A minibinder against a putative addiction module antidote protein

Target, an alphaproteobacterial protein or possibly one domain of it: MTIELTRFDAATYLTQPEDQAQLLAAAVESGDPHIVAKAIGIVARAHGMTELARETGMKRQQLYRALGPDGNPTLETMLKVLPALGLRMRIEAAA

Starting binder, 83 residues: SIEEKHIQYVYNFLKEAKKIGEKGSSPAEAVQLIVKALRKVVKKLRKLFSKEEIEHYLPKIYESTSDKTIKILVLLLGMILSM

Here is the predicted structure of the unmutated complex.
């Protein structure tokens, strides 16, 4: 069996929670849900999908579908996943 | 080397996108301006380089810079490139 490696996976560069949070914040500020979904997927892969499944109680296959390249994670999925990633969402009033 | 020149070329586009974002009057406006600029950057880069070549250059830029804004822009560019 030949394993083909993905050429570029941003997850390999996001080793620090602060950088992960900065990427997610930028994605949200963009106003583009496709960028948000991709950013969540990258951070989840950086954390480890098997560990994330254990921490959230979600099945691995469910997480891969929700957070994969074409995923559209629900608000429920995000609310379960963010705390497991060591992150939390804060709502600020626009100035 | 030629690769180093290509990497510098891509880096220069990221610096320009950063400057465009600095004109934003709020964090949201700044990021929205940056994303708009990066979409144009992807189109320009794809005229010169394959997706695979760009994906090869991005990690090198990420690892070589101490500018956290540029690091975020590298990741945003990669995400836009994959769309």
């Amino acid at each position: 069996m030949t394993i083909e490696l993905t050429r570029f996976d941003a997850a390999t560069y996001l080793t620090q929670p602060e950088d992960q949070a900065q990427l997610l914040a930028a994605a949200v500020e963009s106003g583009d849900p496709h960028i948000v979904a991709k950013a969540i997927g990258i951070v989840a892969r950086a954390h480890g999908m098997t560990e994330l499944a254990r921490e959230t109680g979600m099945k691995r296959q469910q997480l891969y579908r929700a957070l994969g390249p074409d995923g559209n994670p629900t608000l429920e999925t995000m609310l379960k996943v963010l705390p497991a990633l060591g992150l939390r969402m804060r709502i600020e009033a626009a100035a | 080397s030629i690769e180093e020149k290509h990497i510098q070329y891509v880096y220069n586009f990221l610096k320009e996108a950063k400057k465009i974002g600095e004109k934003g009057s709020s964090p949201a406006e700044a990021v929205q301006l940056i994303v708009k600029a990066l979409r144009k950057v992807v189109k320009k880069l794809r005229k010169l380089f394959s997706k695979e070549e760009i994906e090869h250059y991005l990690p090198k830029i990420y690892e070589s810079t101490s500018d956290k804004t540029i690091k975020i822009l590298v990741l945003l560019l990669g995400m836009i490139l994959s769309m």

The site combined the target's N-terminal segment, including F8, Y13 and L14, with a helical surface of nonpolar residues (L23, I35, A39, I42) and charged ones (D19, E29, D32, K38). The binder met it with helices 2, 3 and 4. All structures and effects on binding described here were predicted by computation, and none was measured. Each step altered the best design so far, called the parent sequence, and swaps always refer to binder residues.

Step 1. The helix 3 swaps L58F and Y62R were together predicted to bind far worse. L58 had rested against the target's F8, and Y62 against its Y13. The variant could not be placed on the target with confidence, so no new contacts were available to explain the drop.

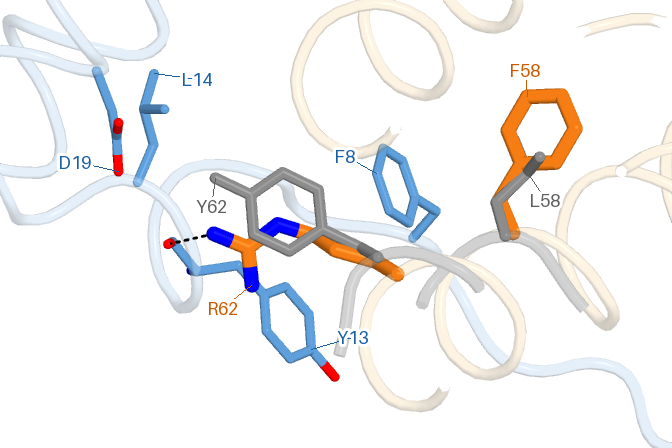
Y62R and L58F near target F8, Y13, L14 and D19, with old side chains gray, new ones orange and target residues blue. Throughout, dashed lines are the polar contacts of just the one model drawn; the text follows the consensus of the predictions, so the two can differ.

Step 2. R39Q, in helix 2, ranked worse. Arginine had formed a salt bridge with the target's D32, which the shorter, neutral glutamine scarcely reached. Small packing shifts occurred elsewhere, but the missing charge pair was the likeliest cause.

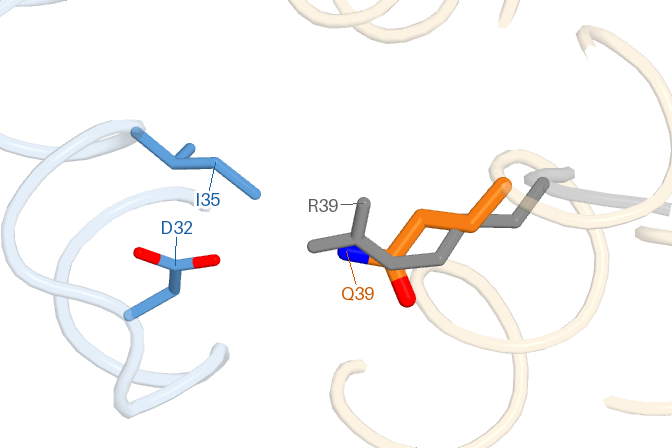
R39Q beside target D32 and I35.

Step 3. S82N, in helix 4, was predicted to be neutral, and the parent sequence was retained. Serine's hydrogen bond to the target's K38 gave way to a glancing contact, while the binder's M83 picked up target I35. Either the bond was worth little or the new packing offset its loss.

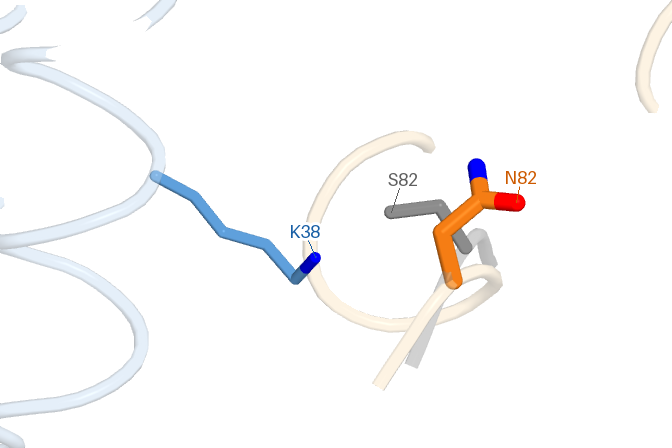
S82N beside target K38.

Step 4. E55D with K68R was computed to be unfavorable. In helix 3, D55 kept glutamate's contact with target F8 and added R7; in helix 4, R68 preserved lysine's salt bridge to target D19. Both swaps conserved charge while changing reach, and the contacts did not account for the decline.

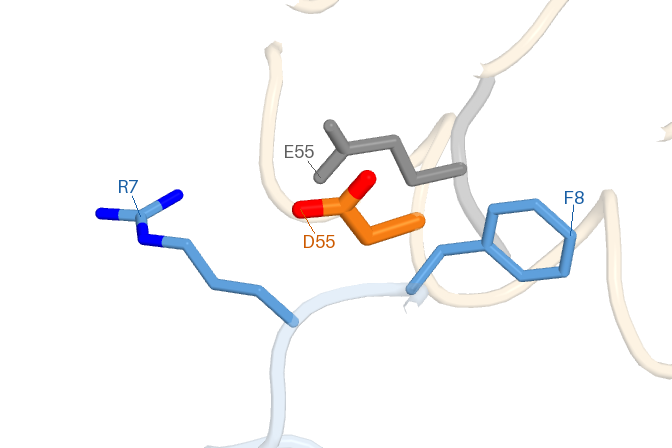
E55D beside target R7 and F8.

Step 5. A variant carrying V35I and E55M was expected to be a weaker binder. Valine in helix 2 had packed against the target's I35, whereas the larger isoleucine met target S30 instead. M55 still lay against target F8 but carried no charge. The loss of a nonpolar partner or of the acid could have been responsible.

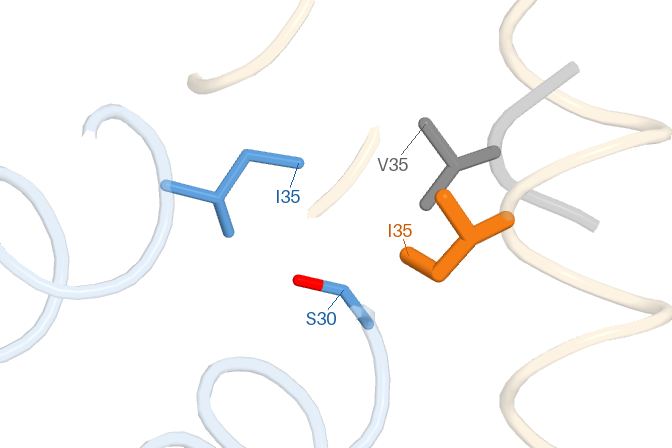
The binder's V35I beside target S30 and I35.

Step 6. Y62F, which removed a single hydroxyl, was predicted to bind worse. The ring stayed against target Y13, but over in helix 2 the binder's Q32 lost its hydrogen bond to the target's E29 backbone and its contact with S30. The hydroxyl may have helped set the binder's overall seating.

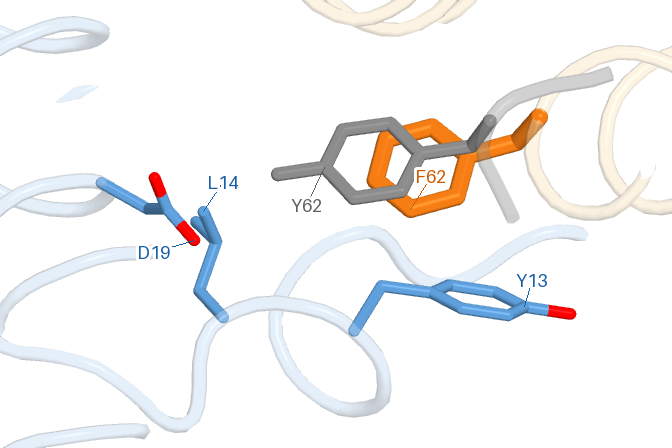
Y62F near target Y13, L14 and D19.

Step 7. L75F, in helix 4, was predicted to be beneficial and gave the new parent sequence. Leucine had touched the target's A10, L14 and L23. Phenylalanine kept all three and also reached F8 and Y13, suggesting that its broad ring filled a hydrophobic hollow more completely and gained aromatic partners.

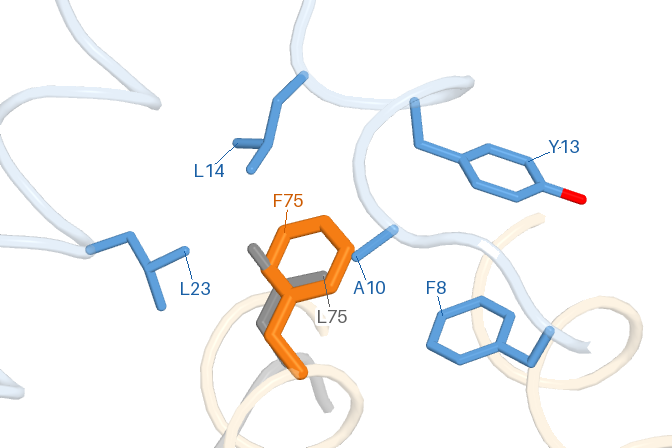
L75F among target F8, A10, Y13, L14 and L23.

Step 8. Q32F and E52R together ranked far worse. Glutamine had bonded to the target's E29 backbone and leaned on S30; phenylalanine, whose side chain cannot donate such a bond, found no lasting partner. In helix 3, E52 had made no stable contact, and R52 only grazed target E4 and L5. The lost polar anchor was the more evident suspect, though neither swap was tested alone.

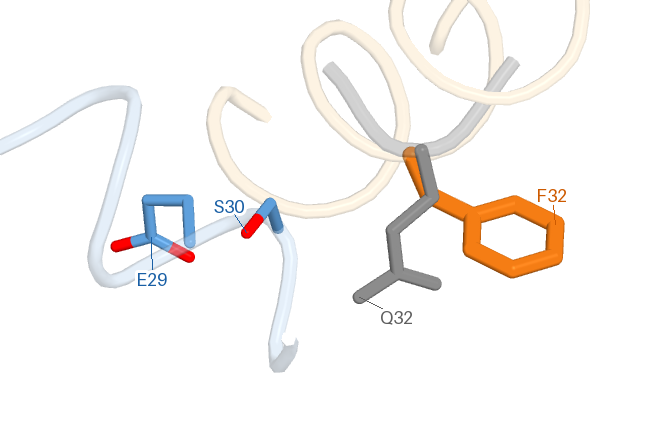
Q32F beside target E29 and S30.

Step 9. Combining E63R with M79L was computed to be strongly unfavorable. In helix 3, R63 kept glutamate's hydrogen bond to target Y13 but not its packing there. In helix 4, L79 retained methionine's contacts with target K38, A39 and I42 but lost L23. The binder's S82 and M83 also let go of target K38 and H34, respectively. Charge reversal, a loosened helix end or both may have contributed.

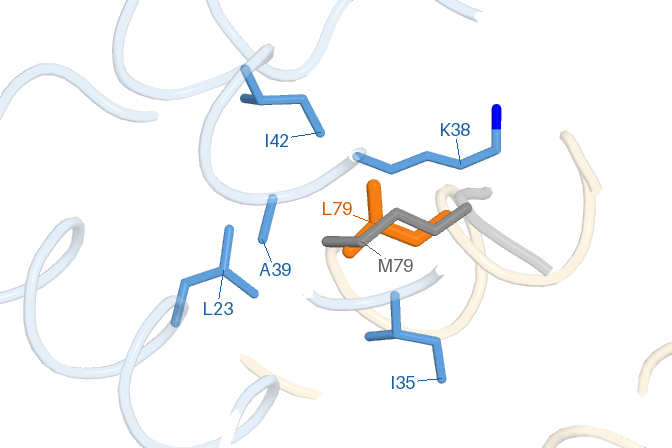
M79L among target L23, I35, K38, A39 and I42.

Step 10. L58F with the reversion F75L ranked about level with the parent sequence, which was kept. L75 gave up target Y13, F58 packed on target F8 as leucine had, and the binder's H56 gained target T6. Since the reversion undid a predicted gain, F58 may have compensated. Its tolerance here also pointed to Y62R as the main liability in step 1.

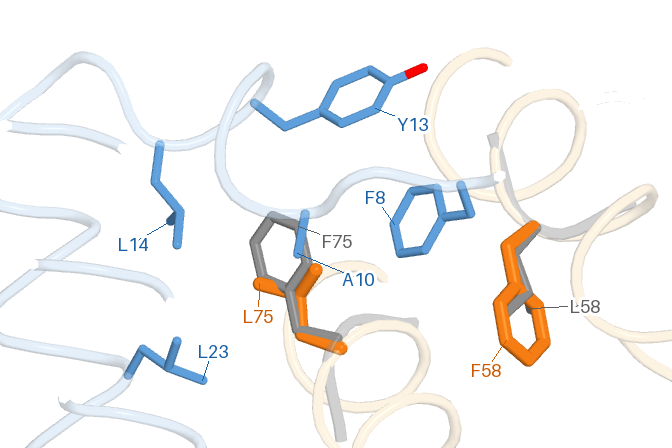
F75L and L58F near target F8, A10, Y13, L14 and L23.

Step 11. The pair A28M and E55L was predicted to be deleterious. In helix 2, M28 made a backbone hydrogen bond with target E29, an interaction that needs no methionine side chain. L55 packed on target F8, where glutamate had only brushed T6, R7 and F8. The binder's S82 lost its bond to target K38, but the contacts offered no clear explanation.

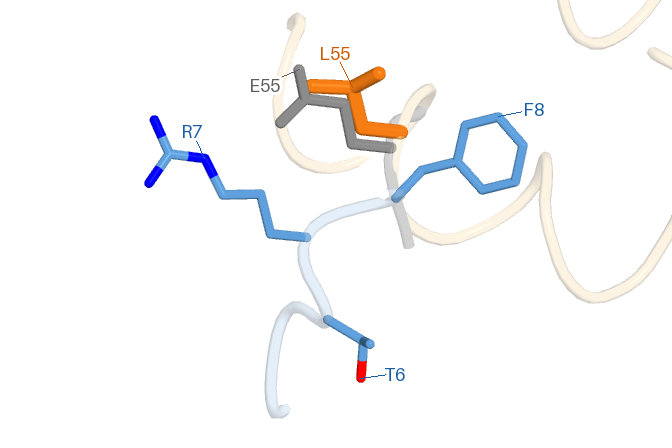
E55L beside target T6, R7 and F8.

Step 12. P59N with S82D was predicted to bind better, and both entered the parent sequence. Proline in helix 3 had simply packed against target F8 and Y13. Asparagine kept the F8 contact and hydrogen-bonded to Y13 and to the backbone of T6 and R7, a good match for the exposed peptide groups of a loop. D82 turned serine's hydrogen bond with target K38 into a salt bridge, and the binder's E55 formed another with target R7. Either swap could have supplied the gain.

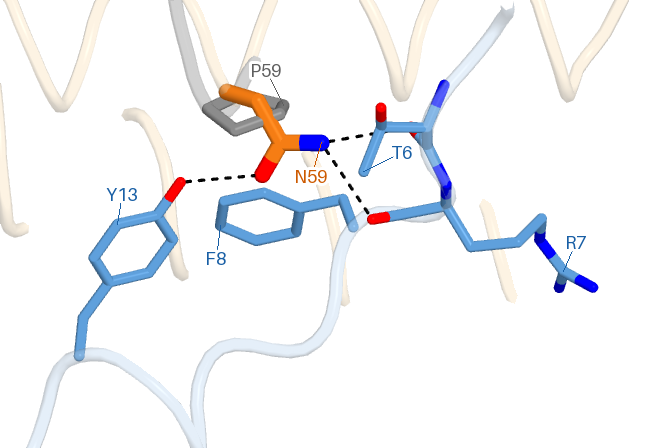
P59N beside target T6, R7, F8 and Y13.

Step 13. With E3W and E55L, the design was expected to be a much weaker binder. In helix 1, W3 packed on target I3 and L5, where glutamate had hardly touched I3. L55 stayed against target R7 and F8 but could not keep the salt bridge, and the binder's N59 lost both bonds to the target backbone. The added nonpolar contact apparently did not repay this damage to the polar network.

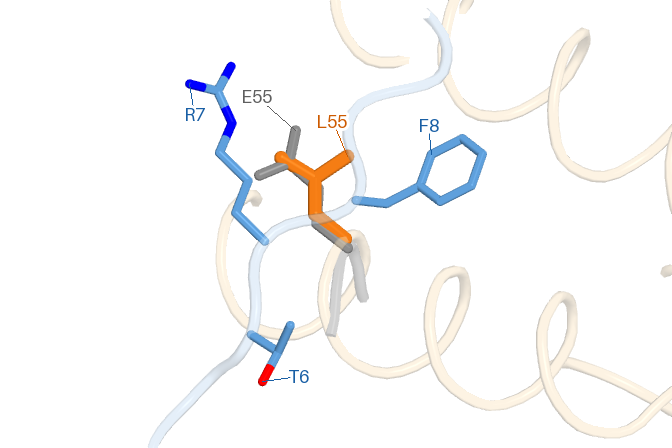
E55L near target T6, R7 and F8.

Step 14. K51P together with F75W ranked far worse. Position 51, in helix 3, made no persistent target contact as either residue, although proline can disturb a helix. W75 kept most of phenylalanine's partners but exchanged the target's Y13 for the charged D19.

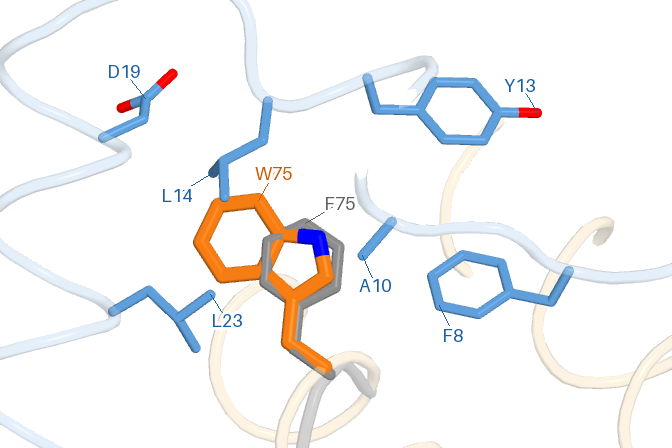
F75W among target F8, A10, Y13, L14, D19 and L23.

Step 15. F75W alone was predicted to be strongly deleterious, enough to explain the previous result without the proline. Tryptophan again met target D19, this time losing both A10 and Y13, and the binder's I72 parted from target Q22. The double ring was probably too large for a hollow that accommodated leucine and phenylalanine.

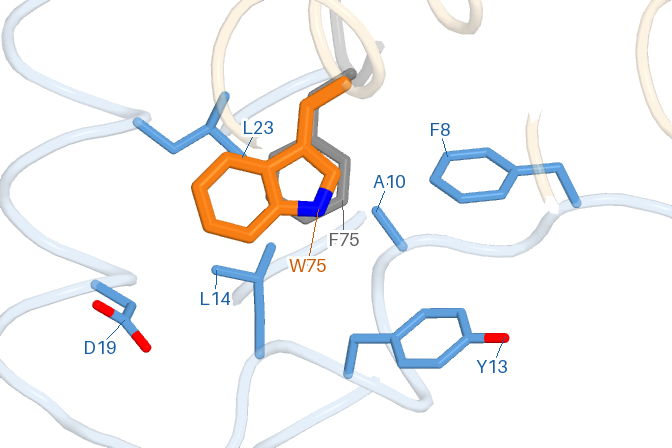
F75W as a single swap, with target F8, A10, Y13, L14, D19 and L23.

Step 16. M79Q was predicted to bind far worse. Methionine had lain among the target's L23, K38, A39 and I42, and no reliable binding arrangement emerged with glutamine. The two are similar in size, so the likely cost was burying a polar amide against a largely nonpolar patch.

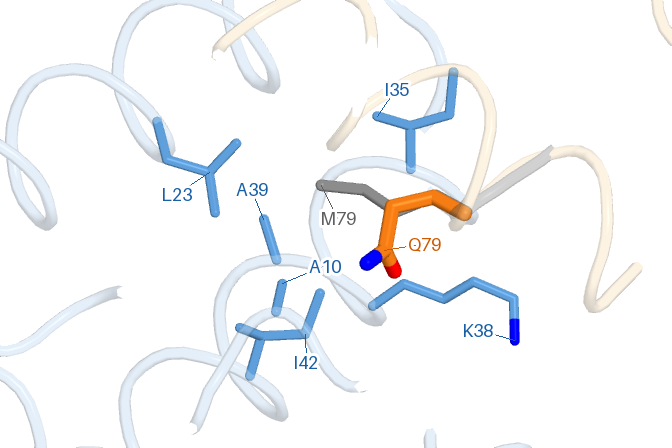
M79Q, with the variant overlaid on the earlier design's pose, near target A10, L23, I35, K38, A39 and I42.

Step 17. L77F with M79I, both in helix 4, was computed to be favorable and was carried forward. I79 kept target K38, A39 and I42 and traded L23 for I35, so the L23 contact also lost in step 9 appeared dispensable. Position 77 had no stable target contact before or after. Isoleucine's branched shape may have fitted better, or F77 may have acted through the binder's own packing.

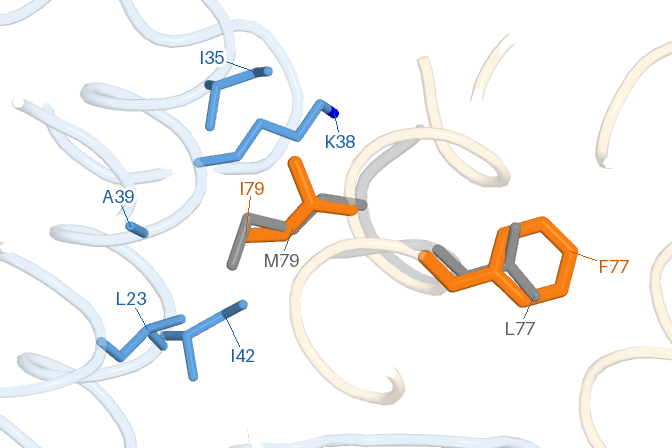
M79I and L77F, with target L23, I35, K38, A39 and I42.

The best design overall came from step 17 and carried P59N, L75F, L77F, M79I and S82D. It was predicted to bind far better than the starting binder, with a confidently modelled interface.

Final binder: SIEEKHIQYVYNFLKEAKKIGEKGSSPAEAVQLIVKALRKVVKKLRKLFSKEEIEHYLNKIYESTSDKTIKILVFLFGIILDM

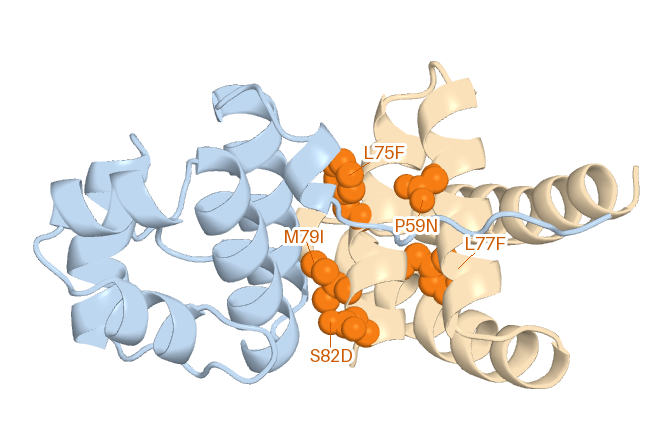
The final complex, with the target pale blue, the binder pale orange and side chains that differ from the start shown as orange spheres.

The predictions favored two hydrophobic anchors on binder helix 4: phenylalanine at 75, in the hollow around target F8, Y13 and L23, and a nonpolar residue at 79, isoleucine in the best design, against target I35, A39 and I42. Around these they favored R39 opposite target D32 and Y62 against target Y13. N59 on the target's loop and D82 opposite its K38 were supported as a pair. Binder Q32, V35, E55 and E63 seemed worth keeping, though each was replaced only alongside another swap; every variant that gave up E55 ranked worse. The clearest things to avoid were tryptophan at 75, a polar amide at 79, and removal of the charge at 39 or the hydroxyl at 62.